# Designing an antibody Fv against an archaeal Nmd3 protein

The target is the Nmd3 N-terminal domain-containing protein from Candidatus Woesearchaeota archaeon.

Target sequence: MQKQHNAEYFEAIIQIRPLNKEVIEYVFDLIKKRRDVFVSKTNFEKYGCDIYISDQRYAKSIGKRLKARFKGGILKKSMKLHSYSRIKSKKIYRVTICFRYENENQKDL

Starting design, with VH and VL each numbered sequentially: VH: EVQLQESGPSLVKPSQTLSLTCSVTGVSDDDFDWNWIRKFPGNKFEYMGYIFFDGGTYYNPSLKSRISFTRDTSKNQFYLKLNSVTTEDTATYYCAINSDLIWGAGTTVTVSS VL: DVVMTQSPVSLPVSLGDQASISCRSSQSLLYFGIVTYLHWFLQKPGQSPKLLIYKNLNRASGVPDRFSGSGSGTDFTFKISRVEAEDLGVYFCFQTQHPPETFGGGTKLEIK

Co-folded model of the target and the binder:
Amino acid sequence: MQKQHNAEYFEAIIQIRPLNKEVIEYVFDLIKKRRDVFVSKTNFEKYGCDIYISDQRYAKSIGKRLKARFKGGILKKSMKLHSYSRIKSKKIYRVTICFRYENENQKDL
Amino acid sequence: EVQLQESGPSLVKPSQTLSLTCSVTGVSDDDFDWNWIRKFPGNKFEYMGYIFFDGGTYYNPSLKSRISFTRDTSKNQFYLKLNSVTTEDTATYYCAINSDLIWGAGTTVTVSS
Amino acid sequence: DVVMTQSPVSLPVSLGDQASISCRSSQSLLYFGIVTYLHWFLQKPGQSPKLLIYKNLNRASGVPDRFSGSGSGTDFTFKISRVEAEDLGVYFCFQTQHPPETFGGGTKLEIK
């Protein structure tokens, strides 16, 4: 039950490298289909986009979908302990899913 | 060439359960998202819900707990069950895949005694 | 639920004319300032719906460039630059930003 998460909460970062509008929009499409998952922030830079989402298990599923949808892409995953919640008596992990895909035209059309 | 075809009864009696099957051909894998949409007389579409690639489901609240979706990925089939139908469920039922919606041909279901 | 209002209900045209269809939503369809979840599809009598424009600005595969979408926020326009006989039918806007997803009431494109 996720009713205690504020809008800034995140469990995962989906990194898109390099910046690719089609890939980014596909990630947003997938996030929107899950009513219990939200985006807490995004960062856009020359080198790519970082999308912070509230559910790390779903981020891993998004990574799988990215690999299948954008053939030739390279997916890398890392997981680090982020913090410990004394109120919940459990460890809080952060997952980074990095998807690198250079098969498309680099400019957005 | 992705092709979707709905199948099931064309006539269902009130209070019965409507069961429909969506079959997909022309795809090479099973990572699609599946949708049911229906069209009532008078050009009124209603989005019924979806089953996501990971098995998660969403149902339009207007259908409450009457509706359920299942799938068989080995057969590329997607199933709709709608319980306790009334004449207000008379519609053409479409399946569609993905968020950009590739639509099936549709199947018309009449609910009548 | 987000109310999608299309106008006109019927749009009579001559072949070769421009056609313009309006769709308004009761709430913004813009997601994170980046993606607009407004789509357009066509249904001809006896046929399945066919997606034409997705995310407001993008033509679906195989859709001619005479079809385009524009607008933002809550006000959207679908245009056909030169109407052909194969374009006749009922056009619908459709939003996927706010569940439950909802449809416009349709615009029938027909010959004068």

All structures and binding outcomes here are computed predictions, and none has been measured.

## The acidic patch at target E25 and D29

Round 1. What does VL K55R, which trades one positive side chain for another in CDR-L2, do to the starting design?

Result: The variant is predicted to bind worse, so the start remains the working design. VL K55 forms salt bridges with target E25 and D29, about a helical turn apart. Arginine keeps the charge, but its broader, flatter tip may fit this pair less well. That is only an inference, because the variant cannot be placed reliably on the target.

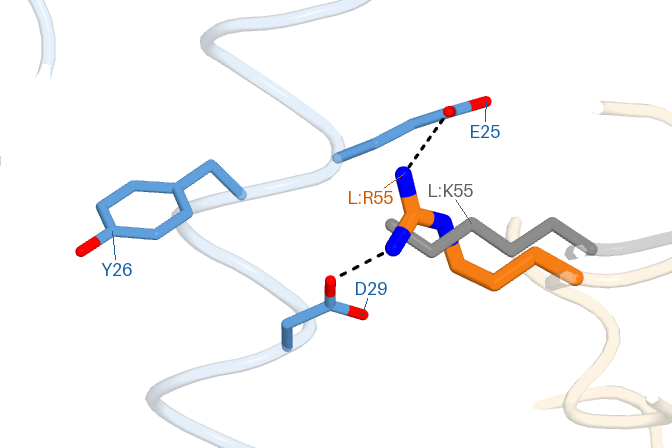
VL K55R near target E25, Y26 and D29, with the old side chain in gray, the new one in orange and target residues in blue. In every panel, a dashed line is a polar contact in that particular model; the discussion ignores those that don't recur across predictions.

## The target surface around F28 to R35

Round 2. How does the design fare with VH Y50L + VL Y31Q, which replaces tyrosines in CDR-H2 and CDR-L1?

Result: It is expected to be a weaker binder, and neither substitution is kept. VH Y50 rests against target K33 and hydrogen bonds to its backbone, while VL Y31 lies against target F28 and K32. Leucine has no hydroxyl and glutamine has no ring. Either loss could matter, but the new contacts are uncertain.

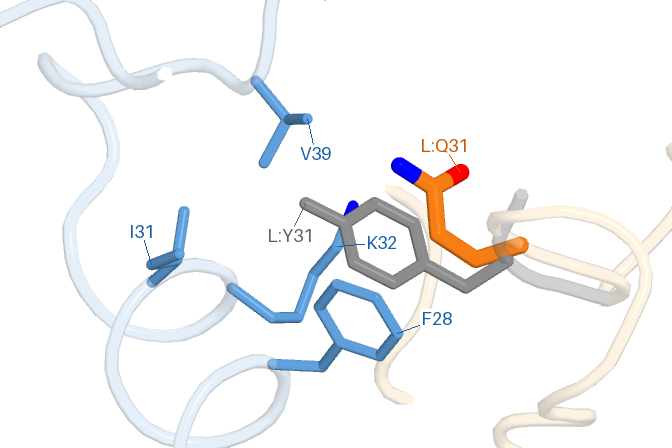
VL Y31Q beside target F28, I31, K32 and V39.

Round 3. What follows from VH D33N + VH Y50E + VL Y37G?

Result: The model makes this variant far less likely to bind, and it is dropped. In the working design, VH D33 in CDR-H1 forms salt bridges with target K33 and R65. VL Y37 in CDR-L1 hydrogen bonds to both the side chain and backbone of target D29 and leans on target K32. The substitutions remove the aspartate's charge and two tyrosine rings. A new glutamate might seem suited to target K33, but it does not rescue the combination, which has no dependable pose.

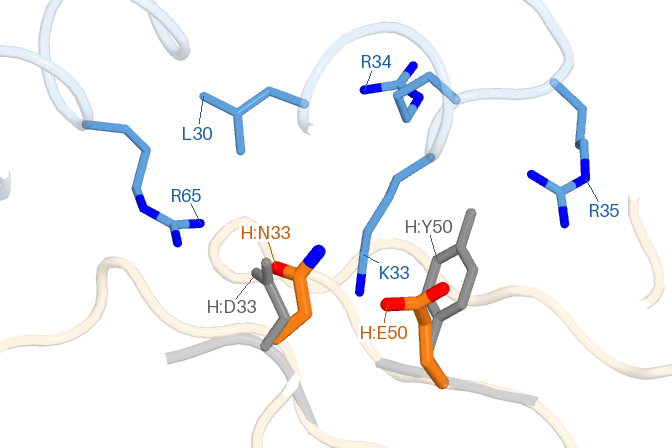
VH Y50E + VH D33N with target L30, K33, R34, R35 and R65, the variant overlaid on the earlier design's pose.

Round 4. What happens with the neutral polar side chains of VH D54N + VH Y58S + VL Y37Q?

Result: Binding is predicted to be much weaker, so the working design stands. In CDR-H2, VH D54 pairs with target R34 and VH Y58 lies against target R35. Acids and aromatic rings are both natural partners for arginine, and this variant gives up one of each, along with the VL Y37 ring. Its placement is too uncertain to show which loss counts most.

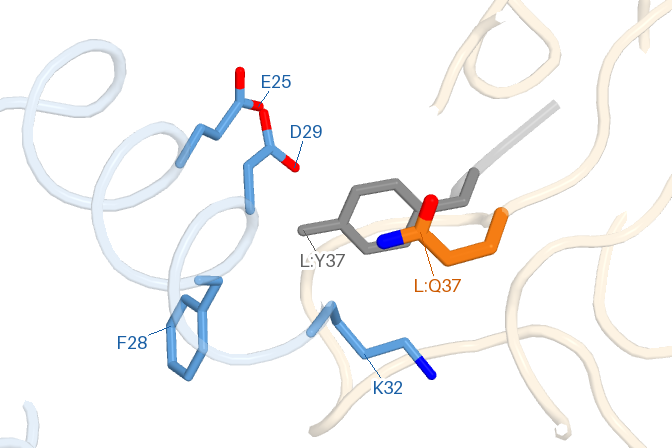
VL Y37Q among target E25, F28, D29 and K32.

Round 5. How does VH Y50D + VL Y37H compare with the working design?

Result: This pair is predicted to bind far worse and is set aside. Both original tyrosines reach the target backbone, at K33 and D29 respectively. Aspartate offers a charge and histidine retains a ring, but both are shorter than tyrosine and may fail to span those distances. No trustworthy pose is available to check this.

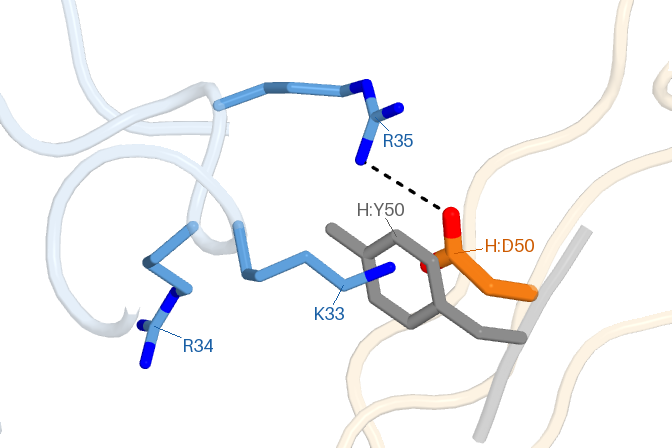
VH Y50D next to target K33, R34 and R35.

Round 6. What is the effect of VL I34N + VL Y37K, both in CDR-L1?

Result: A much weaker binder is expected, and the pair is discarded. VL I34 sits against target F28 and F44, a hydrophobic surface that probably suits asparagine poorly. Lysine at VL 37 could in principle pair with target D29, but it would also bring a like charge near target K32. The modelled arrangement is too uncertain to confirm either idea.

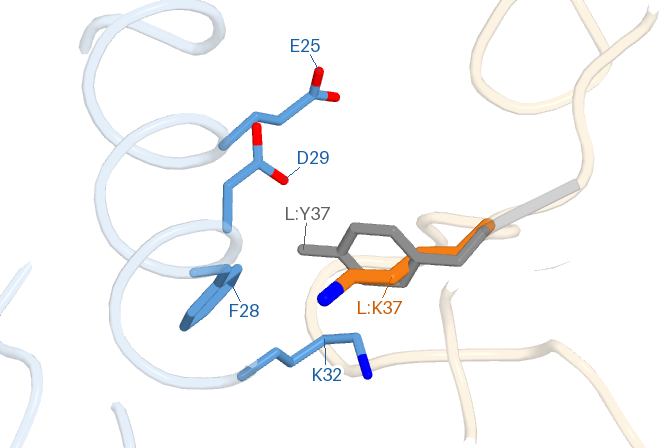
VL Y37K with target E25, F28, D29 and K32, the variant superimposed on the earlier design's pose.

Round 7. What about the chemically conservative VH F52M + VL Y37F?

Result: The variant is predicted to bind more weakly and is not carried forward. VH F52 in CDR-H2 touches target K33, R34 and Y58, and methionine replaces its ring with a flexible chain. Phenylalanine at VL 37 keeps the ring but lacks the hydroxyl that bonds to target D29. That loss is a plausible cause, though the substitutions are not separated and the pose is unresolved.

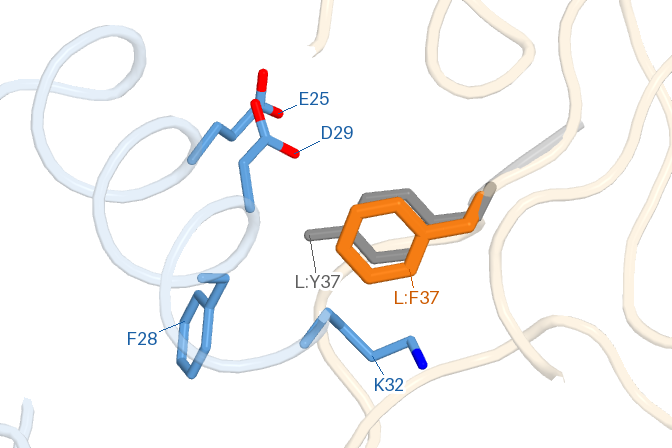
VL Y37F alongside target E25, F28, D29 and K32.

## The VH loops and the target's arginines

Round 8. How does CDR-H2 respond to VH F53S + VH D54N?

Result: The variant is predicted to bind about as well, and the working design stays as it is. VH F53 lies against target S61 and R65, whereas serine hydrogen bonds to R65. Asparagine at VH 54 loses the salt bridge to target R34 and only grazes target R34 and Y58. The new hydrogen bond may offset the losses, or the original contacts may contribute little.

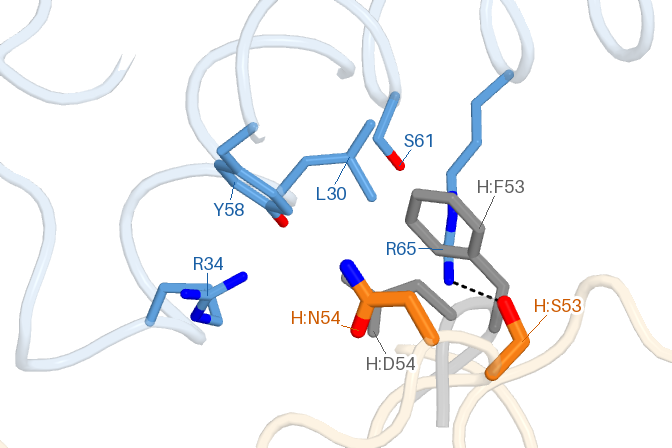
VH F53S + VH D54N with target L30, R34, Y58, S61 and R65.

Round 9. What comes of redistributing charge through VH D29V + VH Y58D + VL Y31R?

Result: By the model, binding is less likely, so all three are left behind. VH D29 in CDR-H1 has no consistent target contact at this stage. Aspartate at VH 58 removes the ring beside target R35, and arginine at VL 31 replaces the ring beside target F28 and K32. Lost packing or repulsion from K32 could be responsible, but the new side chains cannot be located with confidence.

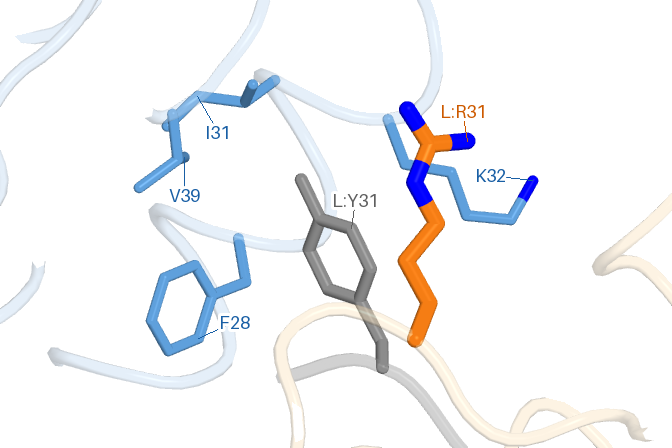
VL Y31R near target F28, I31, K32 and V39.

## CDR-L3 and CDR-L1

Round 10. What does tryptophan do in CDR-L3, as VL Q97W?

Result: It is predicted to make binding worse, and the working design keeps glutamine. VL Q97 hydrogen bonds to target K32 through both its backbone and its side chain. The bulky indole may be hard to accommodate beside that lysine, although the model settles on no clear arrangement.

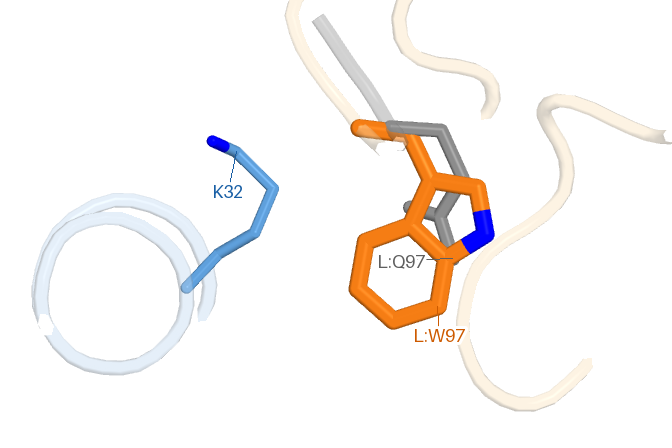
VL Q97W beside target K32.

Round 11. How does VL F32Q + VL P99F fare, taking a ring from CDR-L1 and adding one to CDR-L3?

Result: It is predicted to bind much more tightly and becomes the working design. VL F32 contacts only target V39. Glutamine keeps that contact, adds target F28 and hydrogen bonds to target T42, suggesting that this partly polar site suits an amide. Phenylalanine at VL 99 lies against target R35, as proline does, and may offer it a broader surface. Meanwhile, VL E101 loses its salt bridge to target R35. Neither substitution can be credited alone.

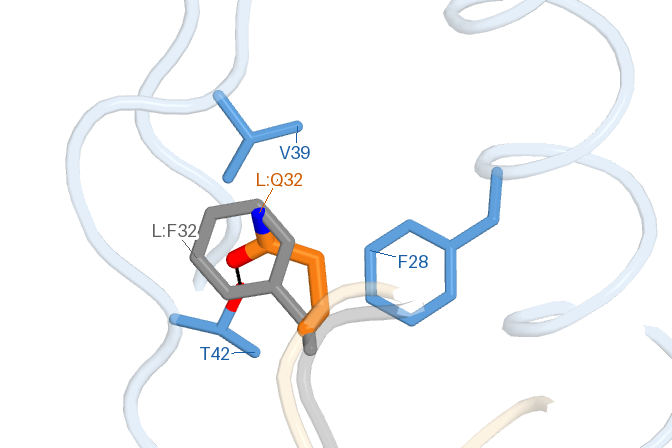
VL F32Q with target F28, V39 and T42.

## Nonpolar contacts in CDR-H2 and the VL loops

Round 12. What happens when VH F52L is added to this working design?

Result: A stronger binder is expected, and leucine is carried forward. Phenylalanine here touches target L30, K33, R34 and Y58, while leucine touches only K33 and R34. Elsewhere, VH Y58 gains a hydrogen bond to the backbone of target R35, VL N58 gains one to target K21, and VL Q32 loses its bond to target T42. The compact, branched side chain may let the loops settle differently, but its own contacts do not explain the gain.

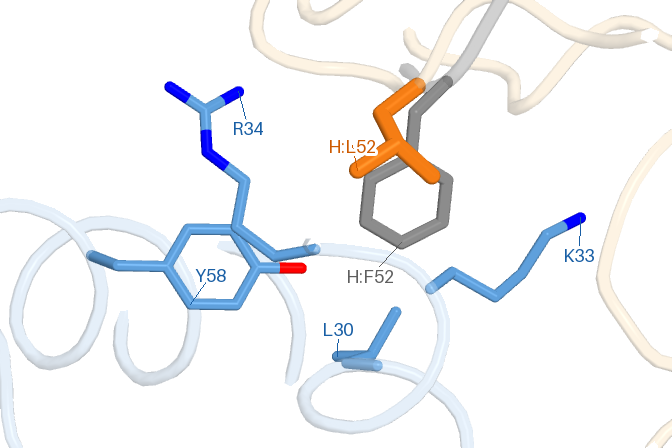
VH F52L among target L30, K33, R34 and Y58.

Round 13. What is the outcome of the hydrophobic set VL I34F + VL A60F + VL Q97L?

Result: The variant is predicted to bind better, and all three substitutions join the working design. Phenylalanine at VL 34 keeps isoleucine's contacts with target F28 and F44 and extends to target K21, I24 and E25. VL 60 in CDR-L2 makes no lasting target contact before or after. Leucine at VL 97 gives up the hydrogen bonds to target K32 and merely brushes it.

In the other chain, VH D33 gains packing and a salt bridge with target K33, VH L52 reaches target Y58, and VH Y58 loses its bond to the target R35 backbone. Fuller packing at VL 34 is an appealing explanation, but no variant isolates it.

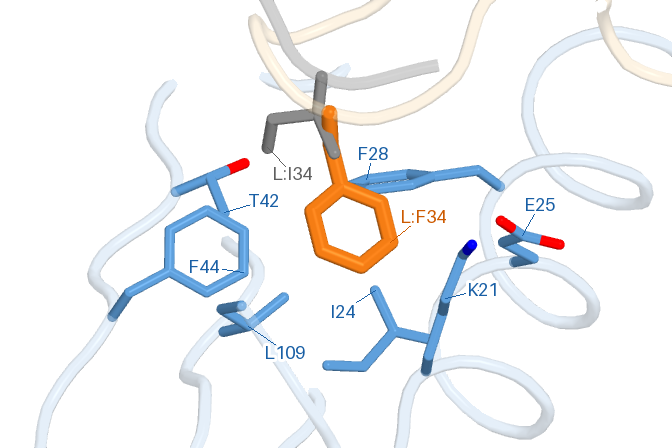
VL I34F with target K21, I24, E25, F28, T42, F44 and L109.

## Polar contacts along the target helix

Round 14. What does the hydrophobic set VH D33L + VL Y37V + VL L97F do?

Result: Far worse binding is predicted, and the working design is retained. Beforehand, VH D33 pairs with target K33, VL Y37 engages target D29 and K32, and VL L97 lightly touches K32. None of the replacements holds a stable target contact. The binder shifts, also losing the contacts of VH L52 with target Y58, VL Q32 with target T42 and VL V35 with target F28. The lost polar groups may help align the Fv on this charged helix.

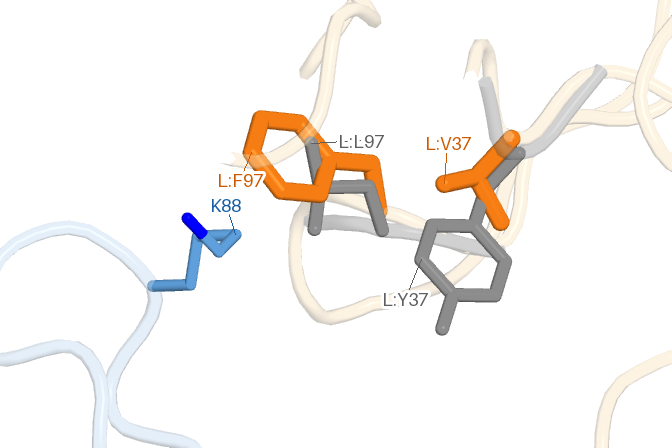
VL Y37V + VL L97F with target K88, the old binder overlaid on the new pose.

Round 15. How does VL K55R behave in the present working design?

Result: The variant is predicted to bind more weakly, so lysine stays. Lysine bridges target E25 and D29, whereas arginine rests against and pairs with E25 alone. VH S99 gains a hydrogen bond to target D29, but VL Y37 loses its bond to that side chain. VH Y58 regains its bond to the target R35 backbone, while VH D31 loses its backbone bond to target R65 and VH L52 leaves target Y58. Together with round 1, this suggests that the acidic pair selects for shape as well as charge.

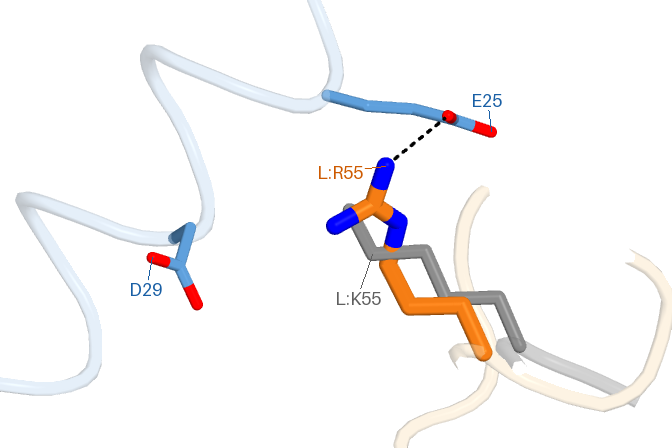
VL K55R beside target E25 and D29.

## What this target wants from a binder

The best design is the one from round 13, predicted to bind far better than the start and modelled with a confident interface. It carries VH F52L + VL F32Q + VL I34F + VL A60F + VL Q97L + VL P99F.

Final design: VH: EVQLQESGPSLVKPSQTLSLTCSVTGVSDDDFDWNWIRKFPGNKFEYMGYILFDGGTYYNPSLKSRISFTRDTSKNQFYLKLNSVTTEDTATYYCAINSDLIWGAGTTVTVSS VL: DVVMTQSPVSLPVSLGDQASISCRSSQSLLYQGFVTYLHWFLQKPGQSPKLLIYKNLNRFSGVPDRFSGSGSGTDFTFKISRVEAEDLGVYFCFQTLHFPETFGGGTKLEIK

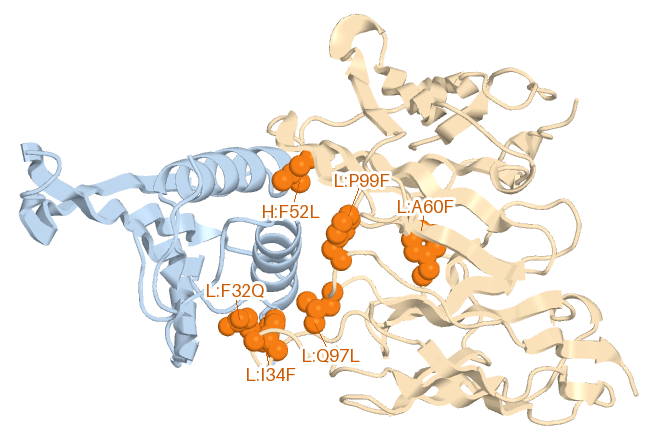
The whole final complex, with the target in pale blue, the binder in pale orange and side chains that differ from the start as orange spheres.

The predictions favor a binder that matches the charges along the target helix. Lysine at VL 55 serves target E25 and D29, while the acids VH D33 and VL E101 meet target K33. Tyrosines at VL 37 and VH 50 combine packing with hydrogen bonds to the target backbone. Every variant replacing either tyrosine is predicted to bind worse, although neither is ever changed alone.

Around this core, the favored design places aromatic rings at VL 31 and VL 34 against target F28, and at VH 58 and VL 99 against target R35. Glutamine at VL 32 reaches target T42. Leucine is preferred to phenylalanine at VH 52, the only predicted gain traced to a single substitution. VH 53 and VH 54 appear more tolerant, accepting serine and asparagine together.

The predictions argue against arginine at VL 55, tryptophan at VL 97, and combinations that strip away the central tyrosines, even when the replacement offers a seemingly complementary charge.